Interviewer: The target is carbonic anhydrase from Candidatus Ryanbacteria: MNPDASLIKFNKAEFLSGKQIIALETAKDHYHADAAVVWCFDDRFSSALSVFLETKQIKRKDLVCIAGGLKTLASPDNENDRTFVLGQILASIALHHTPTVYLMVHSDCGKYGGLQTFGNDENAELRHYQLEAKRAVDFLTANLEASIKIEPVFVDFTGVWKI

The starting nanobody, numbered sequentially like the target, is: QVQLQESGGGLVQAGGSLRLSCAASGSIAGAVSTDWDRQAPGKQRELVATILIKGWTTYADSVKGRFTISRDNAKNTVYLQMNSLKPEDTAVYYCNAYLVSPEQGFRDYWGQGTQVTVSS

Designer: All structures and binding outcomes here are computed predictions, not measurements.

Interviewer: Does changing the binder's leucine 52 to isoleucine, in CDR2, outperform the starting design?

Designer: No, they are predicted to perform alike. The side chain keeps target Phe139 and trades Asn143 for Thr83, apparently an even exchange. The starting design remains the parent, the best so far.

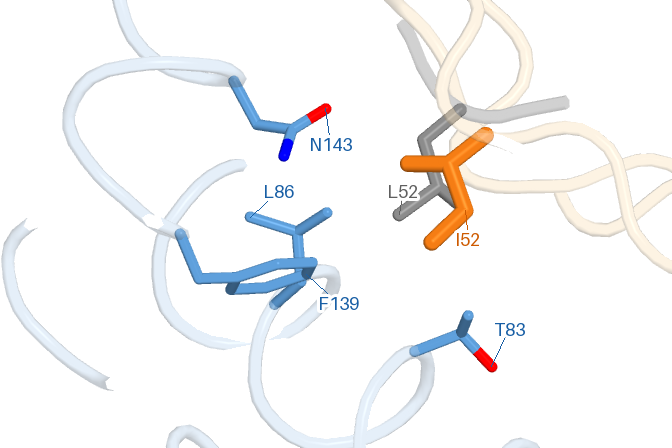
Leucine 52 to isoleucine near target Thr83, Phe139 and Asn143, with the old side chain gray, the new orange and target residues blue. The close-ups each come from a single predicted structure, whose polar contacts are dashed; some don't hold up in repeat predictions, and the text doesn't count them.

Interviewer: What's the binding outcome of phenylalanine 106 to alanine, in CDR3?

Designer: A predicted reduction. The ring rests on target Ala91, which a methyl group may not reach, and no reliable complex emerges.

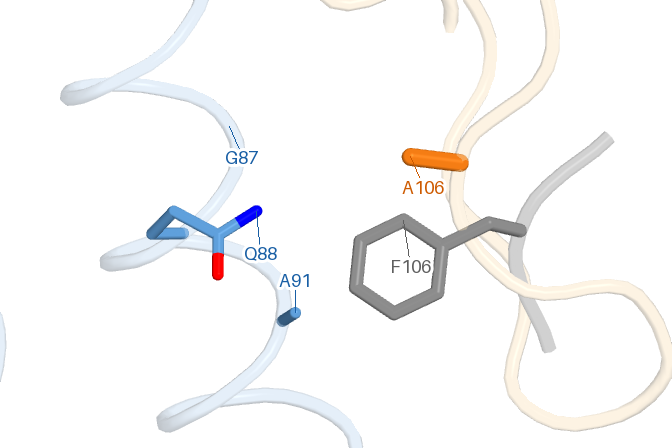
Phenylalanine 106 to alanine near target Gly87, Gln88 and Ala91.

Interviewer: Are isoleucine 53 to methionine, tyrosine 98 to leucine and serine 101 to leucine together likely to strengthen binding?

Designer: No, they probably weaken it. In the parent, Ile53 lies against target Leu90 and Asn143, while the two CDR3 residues graze Gly87 and Leu95. The variant's placement is uncertain, and no single substitution can be blamed.

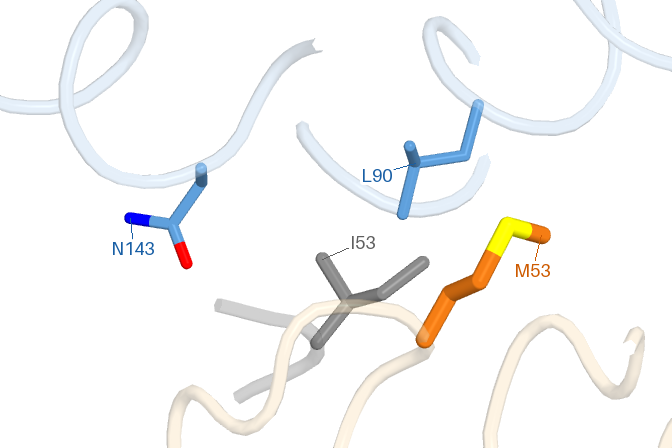
Isoleucine 53 to methionine near target Leu90 and Asn143.

Interviewer: Is valine 32 to methionine, in CDR1, likely to harm binding?

Designer: Yes, harm is predicted. Valine fits against target Gly87 and Leu90. A longer chain may crowd that helix, though there is no dependable structure to check.

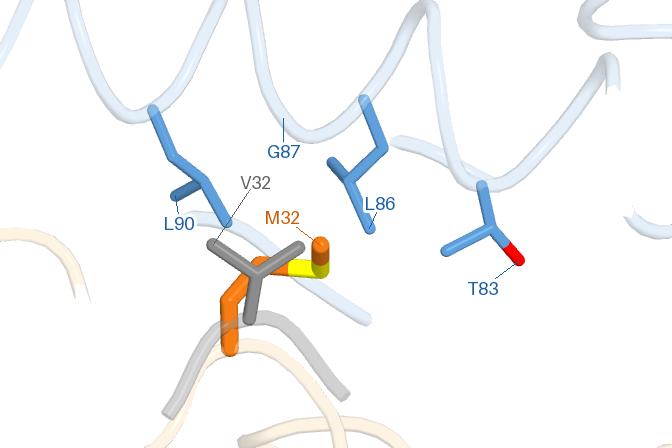
Valine 32 to methionine near target Gly87 and Leu90.

Interviewer: Does tyrosine 98 to proline outperform the parent?

Designer: No, it is predicted to underperform, with no clear binding mode. Tyrosine only brushes target Gly87, so the cost may come from proline distorting the backbone at the base of CDR3.

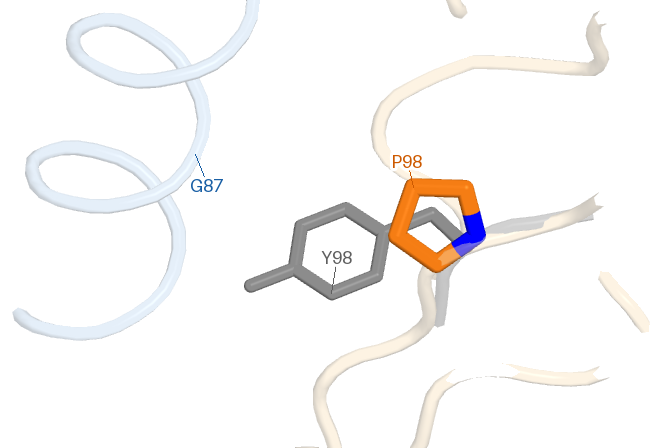
Tyrosine 98 to proline near target Gly87.

Interviewer: What comes of lysine 54 to tyrosine, in CDR2?

Designer: Weaker predicted binding. Lysine forms a salt bridge with target Glu145. Neutral tyrosine cannot, which may be why the variant finds no convincing fit.

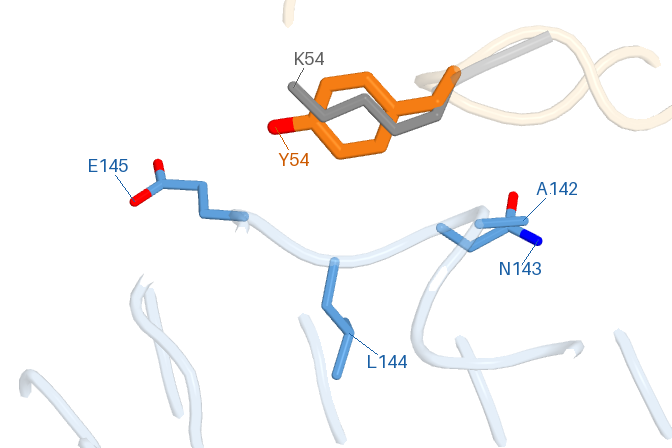
Lysine 54 to tyrosine near target Asn143 and Glu145.

Interviewer: Are leucine 52 to phenylalanine, isoleucine 53 to arginine and valine 100 to tryptophan likely to strengthen binding?

Designer: Yes, the predicted gain is large, and this becomes the parent. Phe52 covers target Arg82, Thr83 and Leu86 as well as Phe139. Arg53 keeps target Leu90 and hydrogen bonds to the backbone of Asn143. In CDR3, Trp100 reaches beyond target Ala91 to Leu95. Larger rings plausibly bury more helix surface, but the three substitutions share the credit.

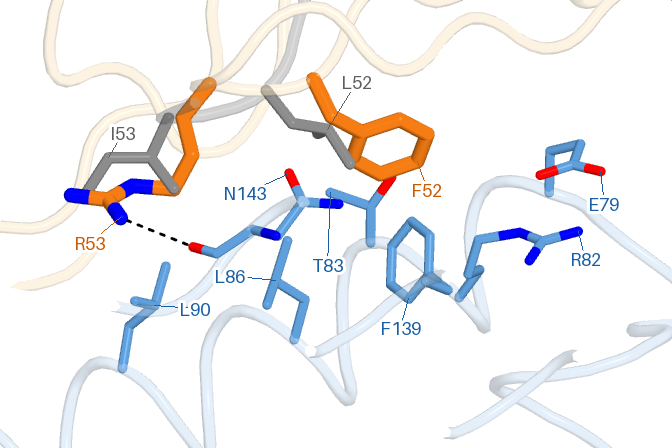
Leucine 52 to phenylalanine and isoleucine 53 to arginine near target Thr83, Leu86, Phe139 and Asn143.

Interviewer: Is phenylalanine 52 to tyrosine likely to be harmful?

Designer: No, it is predicted to help, and it is carried forward. The ring still lies on target Leu86 and Phe139, and now hydrogen bonds to Glu79 and Thr83. Tyrosine's hydroxyl seems to suit the polar rim of this greasy patch.

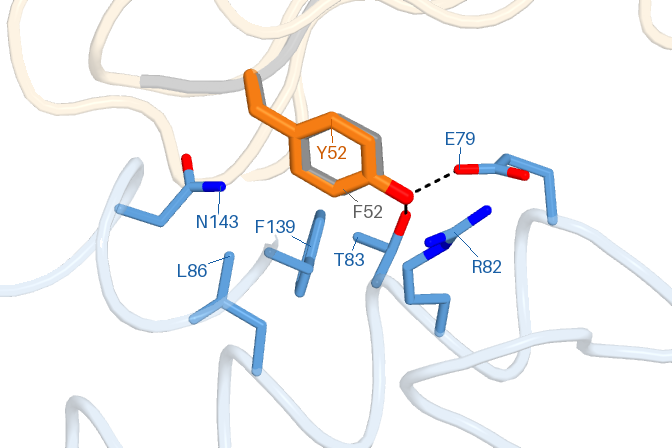
Phenylalanine 52 to tyrosine near target Glu79, Thr83, Leu86 and Phe139.

Interviewer: Does combining tyrosine 52 to histidine, tryptophan 56 to tyrosine and threonine 58 to valine beat the new parent?

Designer: No, it is predicted to fall far short and cannot be placed reliably. In the parent, Tyr52 and Thr58 both hydrogen bond to target Glu79, and Trp56 covers target Asp138, Phe139 and Ala142. Smaller rings and valine's lack of a hydroxyl could all contribute.

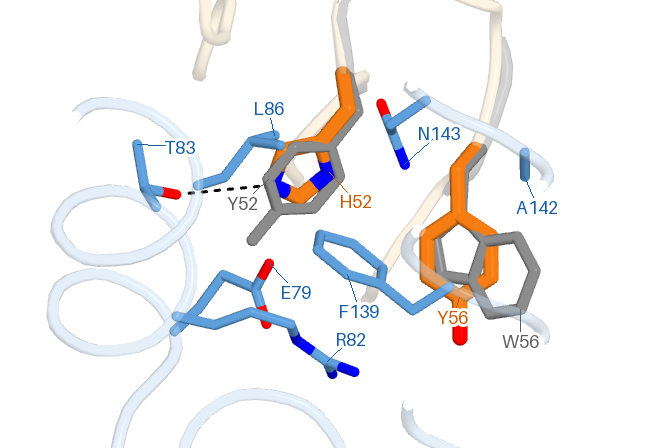
Tyrosine 52 to histidine and tryptophan 56 to tyrosine near target Glu79, Phe139 and Ala142.

Interviewer: What's the outcome of changing tyrosine 52, tyrosine 98 and phenylalanine 106 all to leucine?

Designer: A large predicted reduction, with no trustworthy complex. Leucine cannot make Tyr52's hydrogen bonds, and the CDR3 rings resting on target Thr83 and Gly87 disappear too. This step doesn't separate those losses.

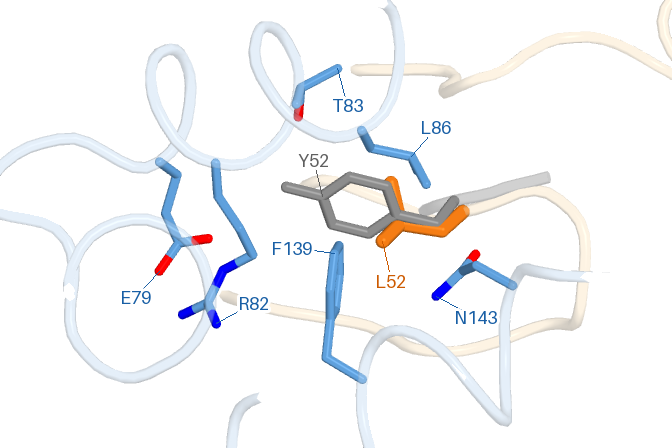
Tyrosine 52 to leucine near target Glu79, Thr83 and Phe139.

Interviewer: Should valine 32 to isoleucine, arginine 53 to lysine and tryptophan 56 to tyrosine strengthen binding?

Designer: No, they are expected to weaken it greatly. Ile32 loses target Thr83 and Gly87, Lys53 loses target Leu90 and the bond to Asn143, and Tyr56 loses target Asp138. Binder Tyr52 also gives up its bond to target Thr83, so several causes are possible.

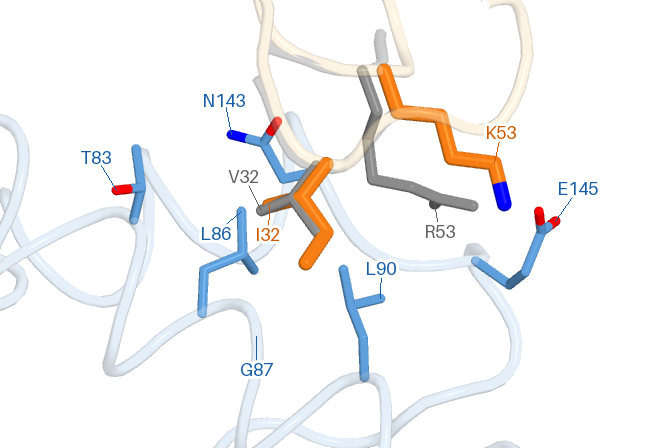
Valine 32 to isoleucine and arginine 53 to lysine near target Gly87, Leu90 and Asn143.

Interviewer: Is phenylalanine 106 to arginine likely to hurt?

Designer: Yes, modelled binding weakens. Arginine leaves target Gly87 and hydrogen bonds to Thr83, while binder Tyr52 loses its own bond there and binder Val32 loses some packing. The new bond may come at its neighbours' expense.

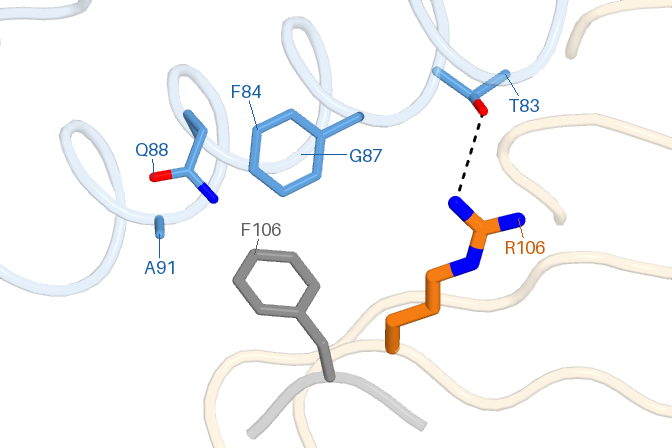
Phenylalanine 106 to arginine near target Thr83 and Gly87.

Interviewer: Does arginine 53 to lysine alone outperform the parent?

Designer: No, it is predicted to do far worse. Lysine keeps the charge, but loses target Leu90 and merely skims Asn143, without the backbone hydrogen bond. Those contacts appear to matter more than charge, and this substitution could explain much of the earlier drop involving lysine.

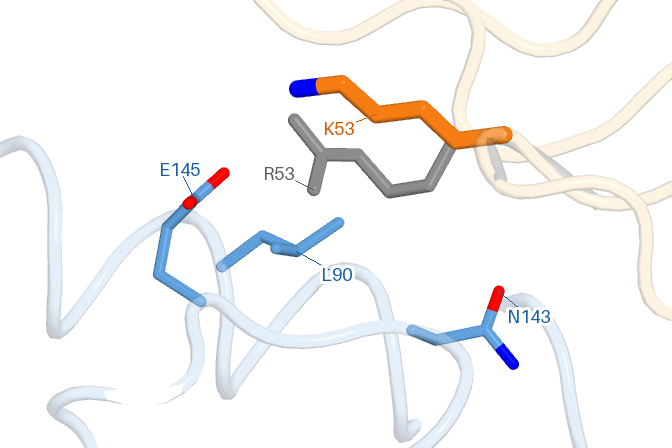
Arginine 53 to lysine near target Leu90 and Asn143.

Interviewer: What does lysine 54 to serine do to binding?

Designer: It lowers predicted binding. Serine hydrogen bonds to target Asn143 but forfeits the Glu145 salt bridge, and binder Tyr52 and Arg53 also lose hydrogen bonding. Together with the tyrosine result at 54, this suggests the charge is useful.

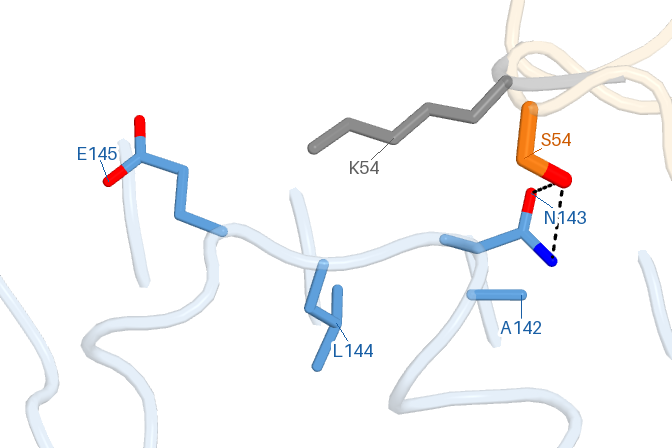
Lysine 54 to serine near target Asn143 and Glu145.

Interviewer: Is tyrosine 52 to serine likely to strengthen binding?

Designer: No, a large loss is predicted, and the complex is uncertain. Serine keeps a hydroxyl, but is presumably too short to reach target Glu79 or cover Leu86 and Phe139.

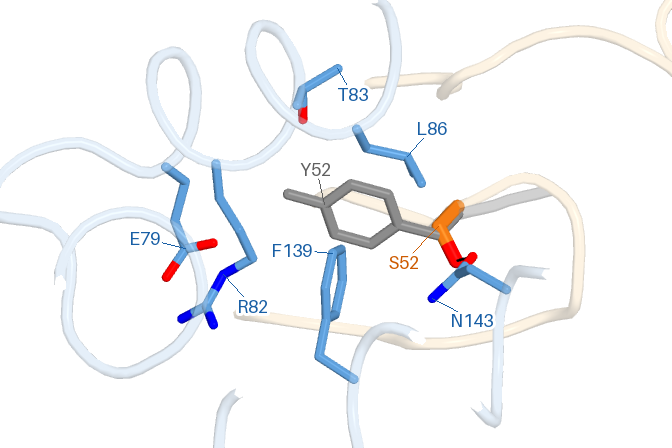
Tyrosine 52 to serine near target Glu79, Leu86 and Phe139.

Interviewer: Are lysine 54 to valine, threonine 58 to leucine and tryptophan 100 to phenylalanine likely to be harmful?

Designer: Yes, severely so in the prediction, which settles on no clear arrangement. They remove polar partners of target Glu145 and Glu79 and shrink the ring over Ala91 and Leu95. Any of these could matter.

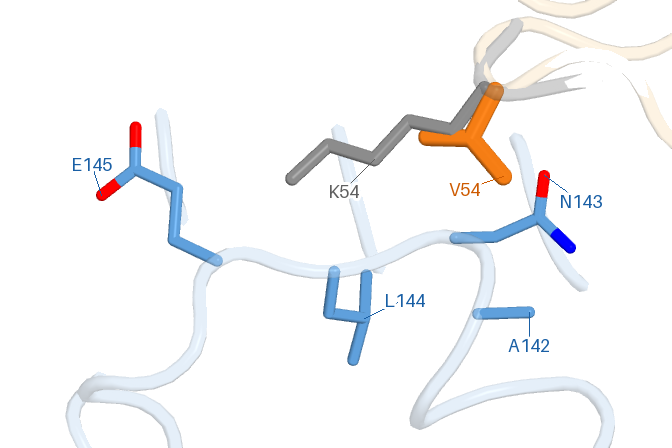
Lysine 54 to valine near target Asn143 and Glu145.

Interviewer: Does tyrosine 98 to histidine outperform the parent?

Designer: Yes, it is predicted to, and it becomes the parent. Histidine rests on target Thr83 as tyrosine does, so the gains appear nearby. Binder Ser33 hydrogen bonds to that threonine, binder Thr50 touches target Glu79, and binder Tyr52 bonds to the glutamate's backbone. The smaller ring may let the loops settle closer.

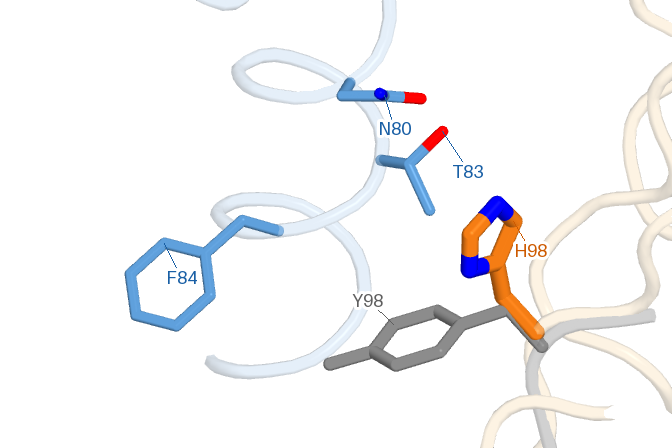
Tyrosine 98 to histidine near target Asn80, Thr83 and Phe84.

Interviewer: What's the outcome of serine 33 to alanine, arginine 53 to isoleucine and aspartate 108 to asparagine?

Designer: A predicted improvement, and all three are kept. In CDR1, Ala33 swaps a hydrogen bond to target Thr83 for packing. Ile53 loses the backbone bond to target Asn143 but, unlike lysine, stays against both Asn143 and Leu90. Binder position 108 makes no lasting contact before or after. These contacts don't readily explain the gain.

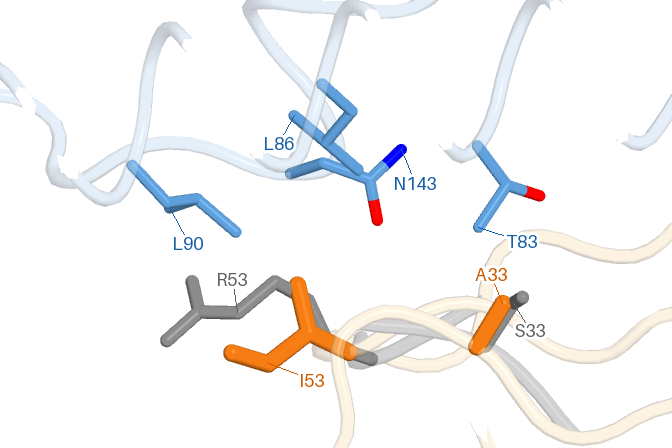
Arginine 53 to isoleucine and serine 33 to alanine near target Thr83, Leu90 and Asn143.

Interviewer: Which design is best overall?

Designer: That last one, with a confidently modelled interface and far better predicted binding than the start: QVQLQESGGGLVQAGGSLRLSCAASGSIAGAVATDWDRQAPGKQRELVATIYIKGWTTYADSVKGRFTISRDNAKNTVYLQMNSLKPEDTAVYYCNAHLWSPEQGFRNYWGQGTQVTVSS

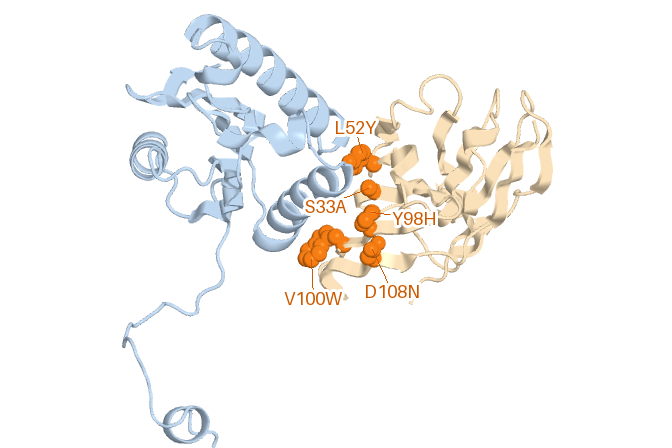
The final complex, with the target pale blue, the binder pale orange and side chains that differ from the start as orange spheres.

Interviewer: What does this target want from a binder?

Designer: The predictions favor hydrophobic cover for its helices, with polar partners at the edges. CDR2 carries much of the interface. Tyrosine at 52 combines a ring for target Leu86 and Phe139 with a hydroxyl for Glu79 and Thr83. Position 53 suits isoleucine or arginine, which both reach target Leu90, and lysine at 54 pairs with target Glu145.

Elsewhere on the binder, they favor compact valine at 32, histidine at 98 and phenylalanine at 106. Its broad Trp56 and Trp100 rings and its Thr58 hydroxyl also look useful, though those positions change only in combinations.

They disfavor serine at 52, lysine at 53, neutral residues at 54, methionine at 32 and proline at 98. They also argue against adding a hydrogen bond that costs existing contacts, as arginine at 106 does.